Tuning a nanobody against ribosomal protein bS20

The starting design is a 118-residue nanobody set against a mostly helical, positively charged surface of bS20, a small ribosomal subunit protein from Bdellovibrionota. All structures here are computed, as is every verdict on whether binding rises, falls or holds; nothing is measured.

Target, possibly one domain of the protein: MANHKSSEKRAKQDIKKNLVNKTNESKMKTSVKKVRDAVTAGDKTAAGEFFKAAQAELRKLAKTGVIKLNTAARRTARLAAQVNGVK

Starting binder: QVQLVESGGGLVQAGGSLRLSCAASRSIFSDNVIGWYRQAPGKQRELVADIDSSGFIRYADSVKGRFTIARDNAKNTAYLQMNSLKPEDTAVYYCNAWSEEDLNFDLWGQGTQVTVSS

Computed backbone of the complex, before any changes:
């Protein structure tokens, strides 16, 4: 039956999308943690490098709809401010 | 669930002061970024001030030196002290709390009107 095949395809697509979203969320959390650790350590060069990675992950999460664009912008702006405050 | 309730808005003459409060129904402020945003008619909602769990504060340039954000984690309350108010500060002011670690935790209050008459 055509409707049964379409439902099965949708279920497989949903599983794949969930796994990708979970992976991207984990990458974002890791990148943000690295930024915060570098800021705490006073290492502005490392914080800046990790910030670029965190920014990319936040953009990816917004692009895929996992978070809203405004959420990504707020989180990115705050991280940038923390990095810029390192002496 | 958890709710944010703003208070302290109202009508005030230019040069006056107001203190906005944002009360949370549970202890959430020590772990989260707390912010005040405002939206004037026909304009986009803009950041006024925020404070994170480490105590790092940001202010919009338009309010620097006039507004002060603070929080009292024990009382589950955040404050915005607004001094030297100007007519251009007229807006609905919103409290926001969001988690740096939980992407699904992003709360907004209903807003409180601040009107500054000339």

Numbering runs sequentially along each chain rather than by an antibody scheme. The binder's CDR2 gathers around target Arg78, with Asp50 and Asp52 forming salt bridges to it. In CDR3, Trp98 lies against target Arg74, Arg75 and Arg78, Glu100 and Glu101 pair with target Arg36, and Leu103 rests on target Glu25, Met28, Ile67 and Arg75. Each round makes substitutions in the baseline, the best binder so far.

1. Binder Trp98, in CDR3, lies against target Arg74, Arg75 and Arg78. After Trp98Phe, does predicted binding go down? No, it stays about level. Phenylalanine keeps only the contact with Arg75, suggesting that the broad tryptophan ring is dispensable. The baseline stands.

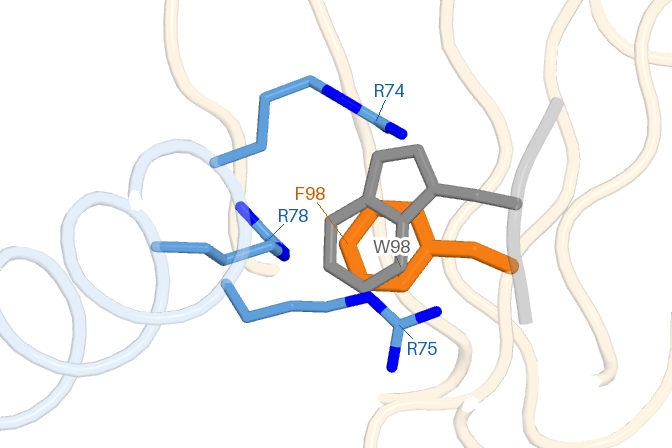
Trp98Phe by target Arg74, Arg75 and Arg78, with the old side chain gray, the new one orange and target residues blue. Each close-up shows one of several predicted models, with close polar atoms joined by dashes; a bond that most other predictions lack is treated as absent in the text.

2. In CDR3, Ser99 hydrogen-bonds through the backbone to target Arg75, and Asp106 pairs with target Arg74. Is Ser99Gln/Asp106Trp predicted to bind worse than the baseline? Yes, worse, and it is dropped. No reliable pose emerges. Lost charge pairing or added bulk could be responsible, but the substitutions cannot be separated.

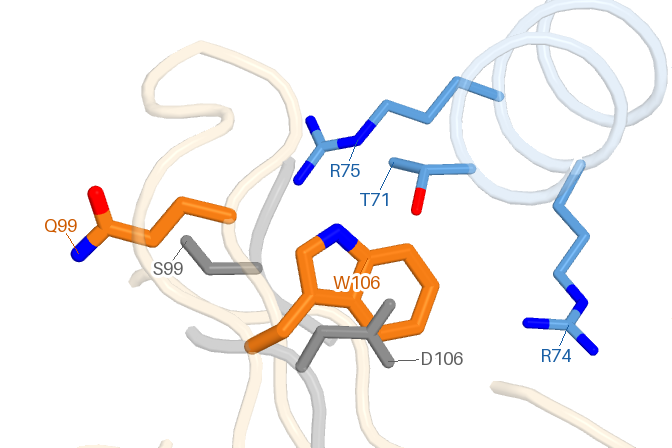
Ser99Gln/Asp106Trp near target Thr71, Arg74 and Arg75.

3. CDR2's Asp50 forms a salt bridge with target Arg78, which binder Trp98 also touches along with target Arg74 and Arg75. How would Asp50Tyr/Trp98Tyr change engagement with the target? It is predicted to weaken it, so the baseline stays. The variant's placement is uncertain. Removing an acid beside Arg78 is a plausible cost, though this pair alone cannot show that.

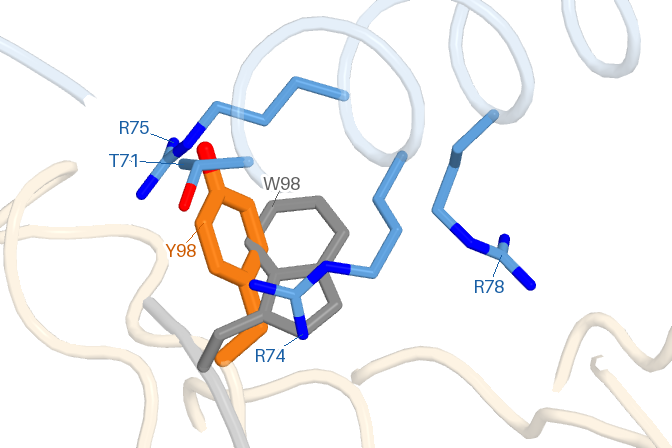
Trp98Tyr, with the variant laid onto the earlier pose, near target Thr71, Arg74, Arg75 and Arg78.

4. Asp102, in CDR3, only grazes target Arg75. Does Asp102Gly lower predicted binding? No, it holds roughly steady, and the baseline is unchanged. Glycine makes no lasting contact, and binder Tyr37, Ser99 and Leu103 lose their links to target Arg74, Arg75 and Met28, respectively. The aspartate appears to contribute little.

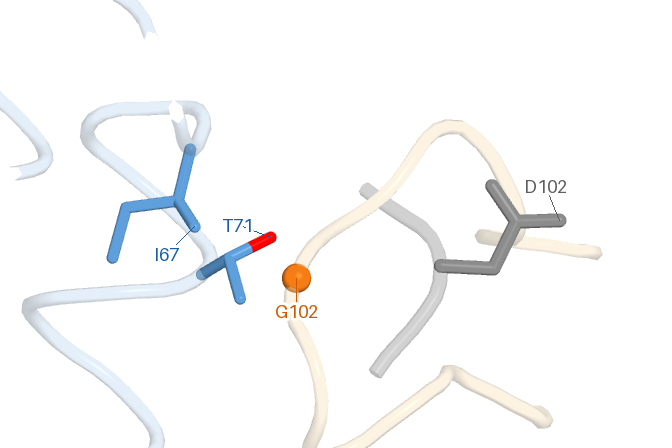
Asp102Gly, with the old binder laid onto the new pose, near target Ile67 and Thr71.

5. Binder Trp98 still spans target Arg74, Arg75 and Arg78. Is Trp98Asp expected to be a poorer binder than the baseline? No, they are comparable, and tryptophan stays. Aspartate forms salt bridges with those same arginines. That attraction may merely offset the lost ring surface and the cost of stripping water from charged groups.

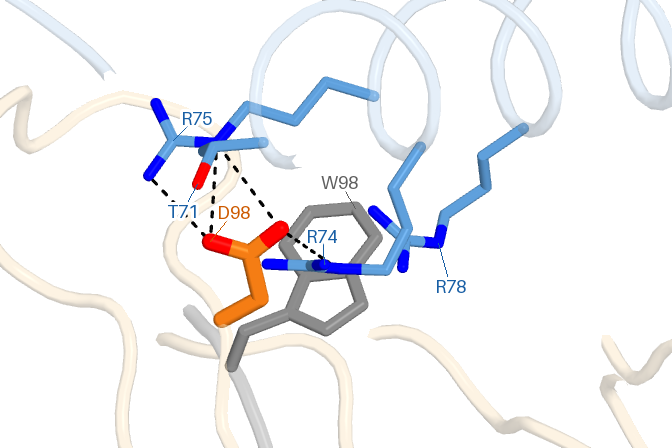
Trp98Asp among target Thr71, Arg74, Arg75 and Arg78.

6. With binder Trp98 against the same target arginines, what would Trp98Tyr alone do to engagement? The prediction is that it strengthens it, making this the new baseline. Tyrosine rests on target Arg75, while binder Leu103 leaves target Glu25. Phenylalanine made the same contact without a gain, so the hydroxyl may matter, but the contacts do not show how. Round 3's loss now points toward Asp50Tyr.

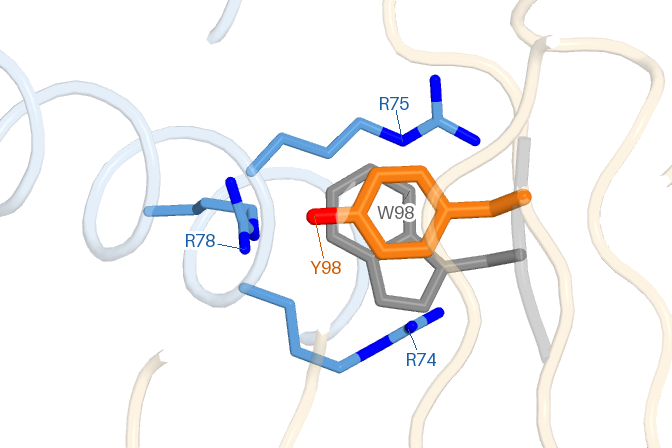
Trp98Tyr beside target Arg74, Arg75 and Arg78.

7. CDR1's Val33 touches target Arg78, while CDR2's Phe56 has a backbone hydrogen bond to it and covers target Ala81 and Gln82. After Val33Ser/Phe56Val, does predicted binding fall? Yes, it falls, and neither is kept. The model finds no dependable arrangement. Both substitutions remove nonpolar surface around Arg78, and either could be the cause.

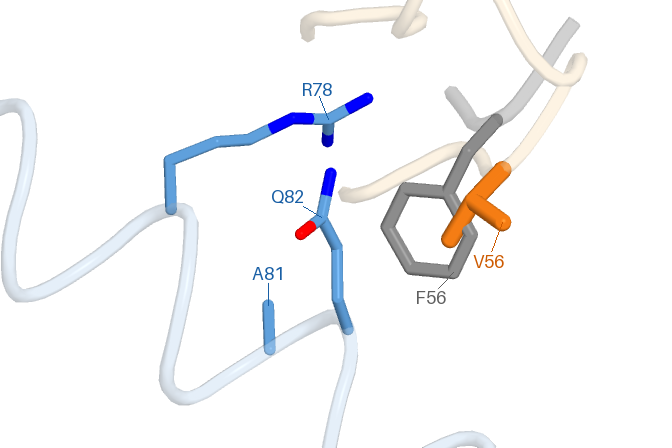
Phe56Val near target Arg78, Ala81 and Gln82.

8. Glu101, in CDR3, forms a salt bridge with target Arg36. Is Glu101Leu predicted to bind less well than the baseline? No, it does better and is carried forward. Leucine settles against target Lys29, Val32 and Lys33. The valine and the hydrocarbon stems of the lysines probably offer a nonpolar patch worth more than the salt bridge, especially as binder Glu100 still pairs with Arg36.

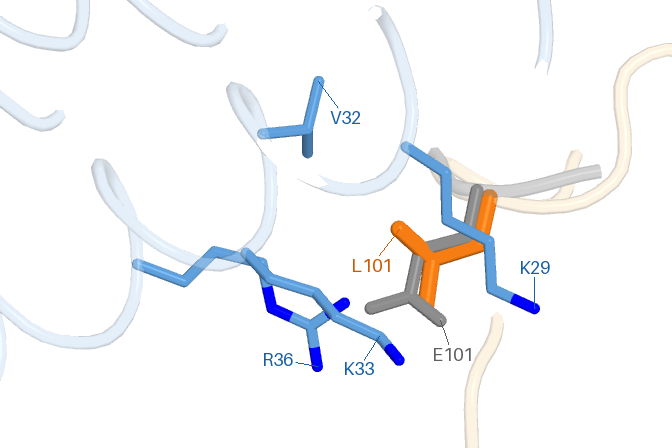
Glu101Leu by target Lys29, Val32, Lys33 and Arg36.

9. CDR2's Ile57 just brushes target Arg78, and CDR3's Glu100 pairs with target Arg36. How would Ile57Trp/Glu100Leu alter engagement? It is predicted to weaken it greatly, and the pair is discarded. Tryptophan remains peripheral, leucine lies against target Arg75 and Arg78, and binder Asp31 picks up Arg36. Trading an acid for a nonpolar group among arginines may be costly, though the bulky tryptophan could also disturb its loop.

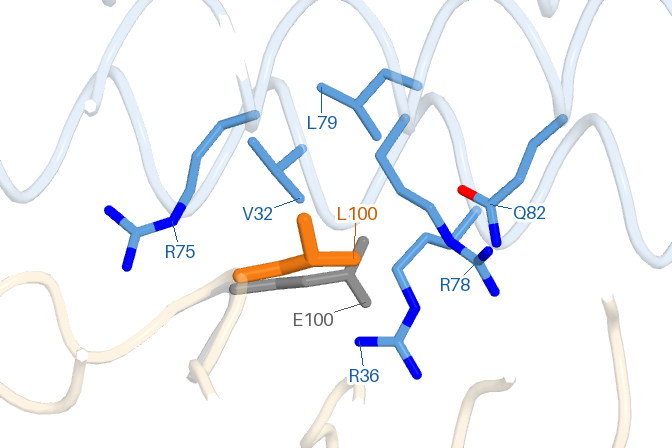
Glu100Leu amid target Val32, Arg36, Arg75, Arg78, Leu79 and Gln82.

10. Phe105, in CDR3, makes only glancing contact with target Arg75. Does predicted binding drop with Phe105Leu? No, it stays much the same, and phenylalanine remains. Leucine is equally marginal, although binder Asn96 loses its hydrogen bond to target Arg74. The target seems to make little use of this side chain.

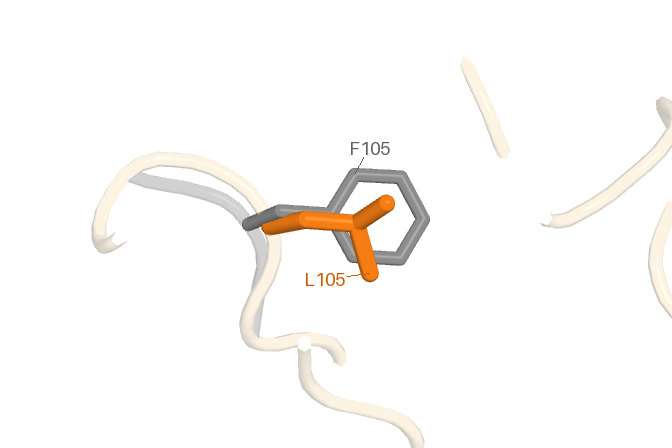
Phe105Leu, with no target residue close enough to draw.

11. Neither Asp31 in CDR1 nor Asn104 in CDR3 touches the target consistently. Is Asp31Tyr/Asn104Asp a worse binder in the prediction? No, it is better and becomes the baseline. Neither new residue makes steady contact. Framework Trp108 now meets target Arg74, while binder Asn96 and Asp106 let go of it and Leu103 leaves target Arg75. These changes do not clearly explain the gain, and neither substitution can be credited alone.

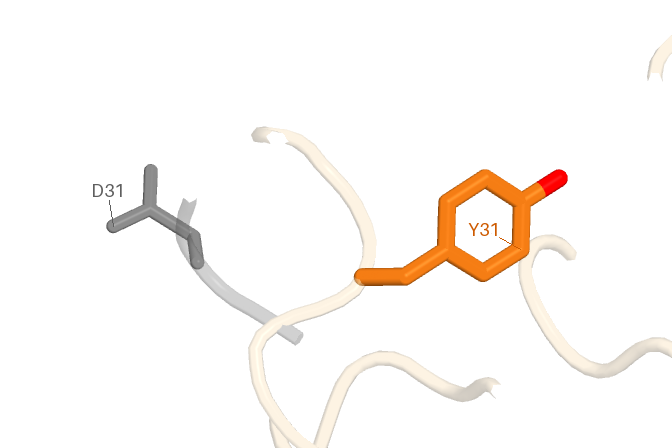
Asp31Tyr, with the old binder laid onto the new pose and no target residue close enough to draw.

12. Binder Phe56 sits by target Arg78, Ala81 and Gln82, and binder Tyr98 rests on target Arg75. What would Phe56Lys/Tyr98Arg do to engagement? Modelled engagement weakens sharply, so the baseline holds. No trustworthy pose is found. Both substitutions replace a ring with a positive charge facing arginines, making repulsion a likely contributor.

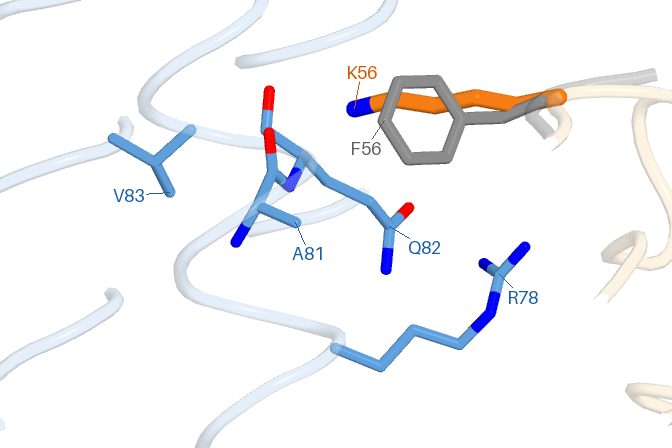
Phe56Lys, with the variant laid onto the earlier pose, near target Arg78, Ala81, Gln82 and Val83.

13. Binder Phe56 combines a backbone hydrogen bond to target Arg78 with contact against target Ala81 and Gln82. After Phe56Ala, does predicted binding go down? Yes, and phenylalanine stays. Alanine preserves the hydrogen bond but loses the packing, and a restored salt bridge from binder Asp106 to target Arg74 does not compensate. This lone substitution suggests that the ring itself matters.

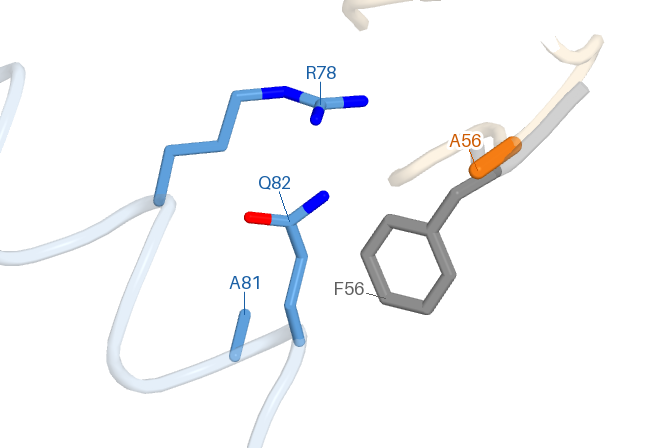
Phe56Ala by target Arg78, Ala81 and Gln82.

14. In the baseline, CDR2's Asp52 forms salt bridges with both target Arg36 and Arg78. Is Asp52Gln predicted to bind worse? Yes, far worse, and it is set aside. Glutamine hydrogen-bonds to target Gln82 instead, and the binder shifts, pulling Val33 and Asp50 out of their packing with Arg78 and Tyr37 away from target Arg74. A longer, neutral amide apparently cannot hold the arginines as the short acid does.

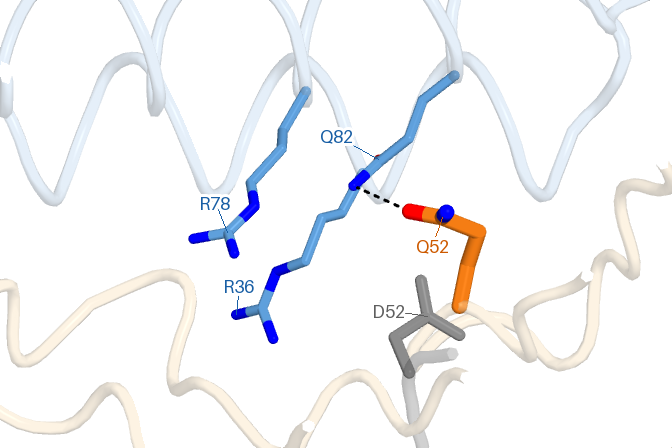
Asp52Gln near target Arg36, Arg78 and Gln82.

15. Binder Asp52 again links target Arg36 and Arg78. How would Asp52Phe affect engagement? It is expected to weaken it greatly, leaving the baseline in place. The ring lies against target Arg78 and Gln82, but the binder shifts and loses the same packing as in round 14. With polar and aromatic replacements both faring badly, the small, charged aspartate seems to anchor the pose.

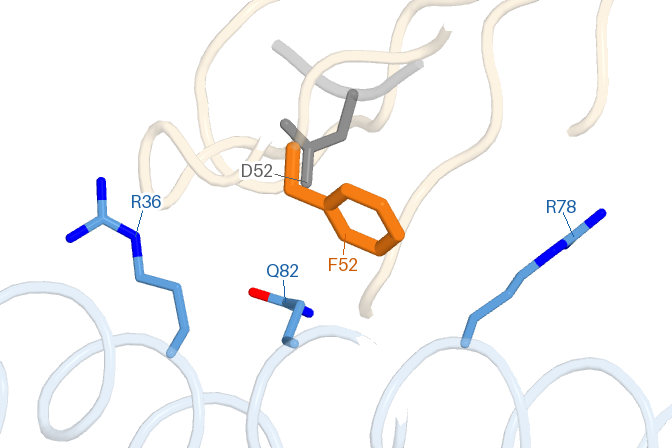
Asp52Phe near target Arg36, Arg78 and Gln82.

16. In CDR2, Ile51 scarcely reaches target Arg78, while Phe56 bonds to it through the backbone and covers target Ala81 and Gln82. Does Ile51Glu/Phe56Tyr reduce predicted binding? Yes, steeply, and neither is adopted. Tyrosine retains those contacts and adds a hydrogen bond to Ala81's backbone; glutamate stays marginal, and binder Glu100 loses a hydrogen bond to Gln82. Position 51 usually faces a nanobody's core, where charge is unfavorable, but its role is not isolated here.

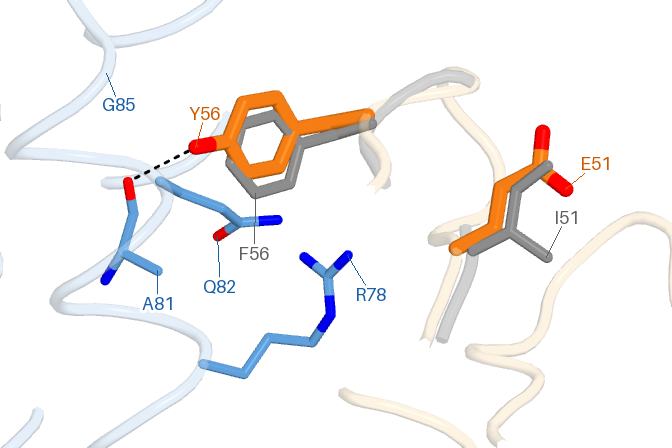
Ile51Glu/Phe56Tyr near target Arg78, Ala81, Gln82 and Gly85.

17. Binder Asp50 lies against target Arg78 and forms a salt bridge with it. Is Asp50Tyr alone predicted to bind worse than the baseline? Yes, much worse, so aspartate is retained. As in round 3, no convincing pose emerges. Tyrosine removes the charge and adds bulk, and either could disrupt the site that receives Arg78.

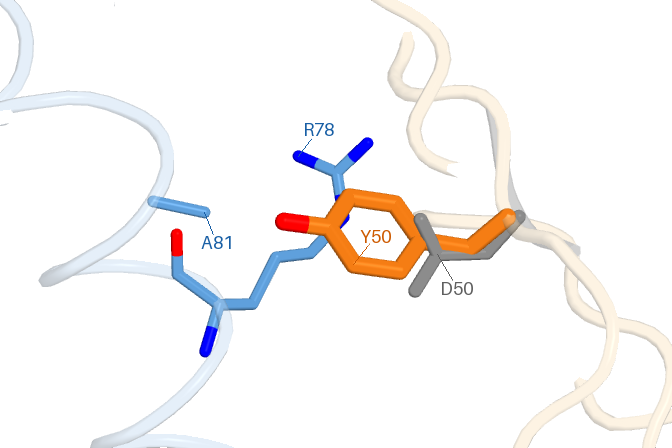
Asp50Tyr, with the variant laid onto the earlier pose, near target Arg78 and Ala81.

18. Binder Phe56 and Ser99 make backbone hydrogen bonds to target Arg78 and Arg75, respectively, and the ring covers target Ala81 and Gln82. How would Phe56Asn/Ser99Asp change engagement? The prediction is weaker engagement, and the baseline stands. Both bonds survive, but the ring's packing vanishes and the new aspartate gains no salt bridge. This resembles Phe56Ala, though Ser99Asp may contribute too.

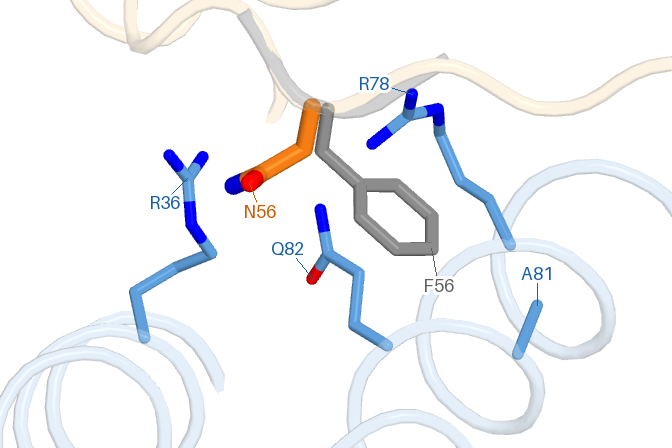
Phe56Asn near target Arg36, Arg78, Ala81 and Gln82.

19. Binder Ser99 has its backbone bond to target Arg75, and binder Leu101 nestles against target Lys29, Val32 and Lys33. After Ser99Pro/Leu101Tyr, does predicted binding decline? Yes, by a large margin, and both are left out. Proline keeps the bond, tyrosine exchanges Lys29 for target Arg36, and binder Asp102 and Asp106 gain salt bridges. Proline may strain CDR3, or tyrosine may fit the patch poorly; the contacts do not settle which.

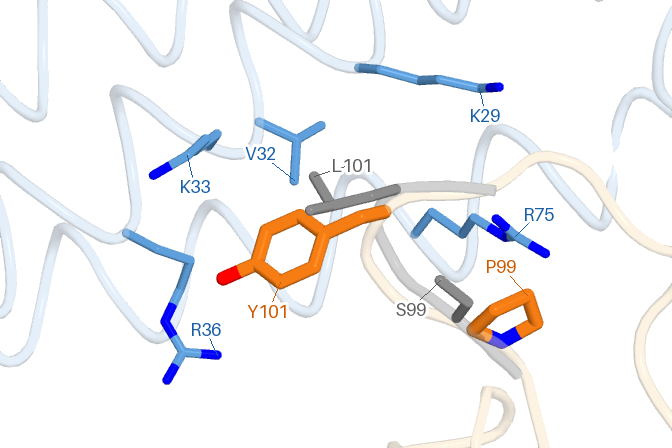
Ser99Pro/Leu101Tyr by target Lys29, Val32, Lys33, Arg36 and Arg75.

The best design is the baseline from round 11, carrying Asp31Tyr/Trp98Tyr/Glu101Leu/Asn104Asp. It is predicted to bind far better than the start, with moderate confidence in the modelled interface.

Final binder: QVQLVESGGGLVQAGGSLRLSCAASRSIFSYNVIGWYRQAPGKQRELVADIDSSGFIRYADSVKGRFTIARDNAKNTAYLQMNSLKPEDTAVYYCNAYSELDLDFDLWGQGTQVTVSS

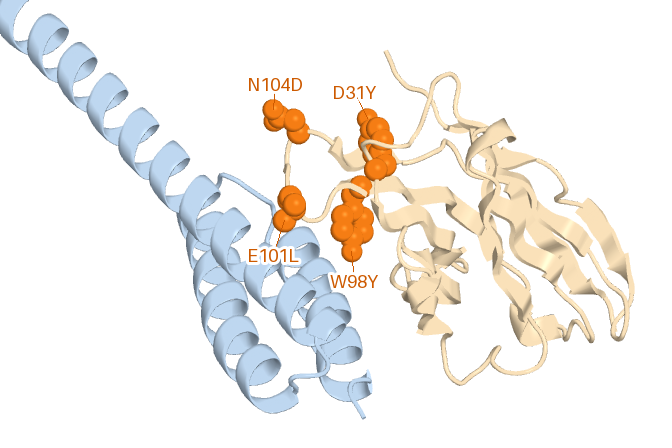
The whole final complex, with the target pale blue, the binder pale orange and side chains that differ from the start as orange spheres.

For this target, the predictions favor short acids at binder positions 50 and 52, holding target Arg78 and, from 52, Arg36. They favor phenylalanine at 56 over target Ala81 and Gln82, tyrosine at 98 against target Arg75, and leucine at 101 on the patch formed by target Lys29, Val32 and Lys33. Tyr31 and Asp104 help only as far as their joint test shows, while 102 and 105 tolerate the replacements tried.

The predictions argue against large, neutral residues at 50 or 52 and against shrinking the ring at 56. More tentatively, since the evidence comes from paired substitutions, they favor keeping Ile51, Ser99 and Glu100 and avoiding new positive charges opposite the arginines. Extra salt bridges are not enough in themselves: the favored binder pairs well-placed acids with close nonpolar and aromatic contact.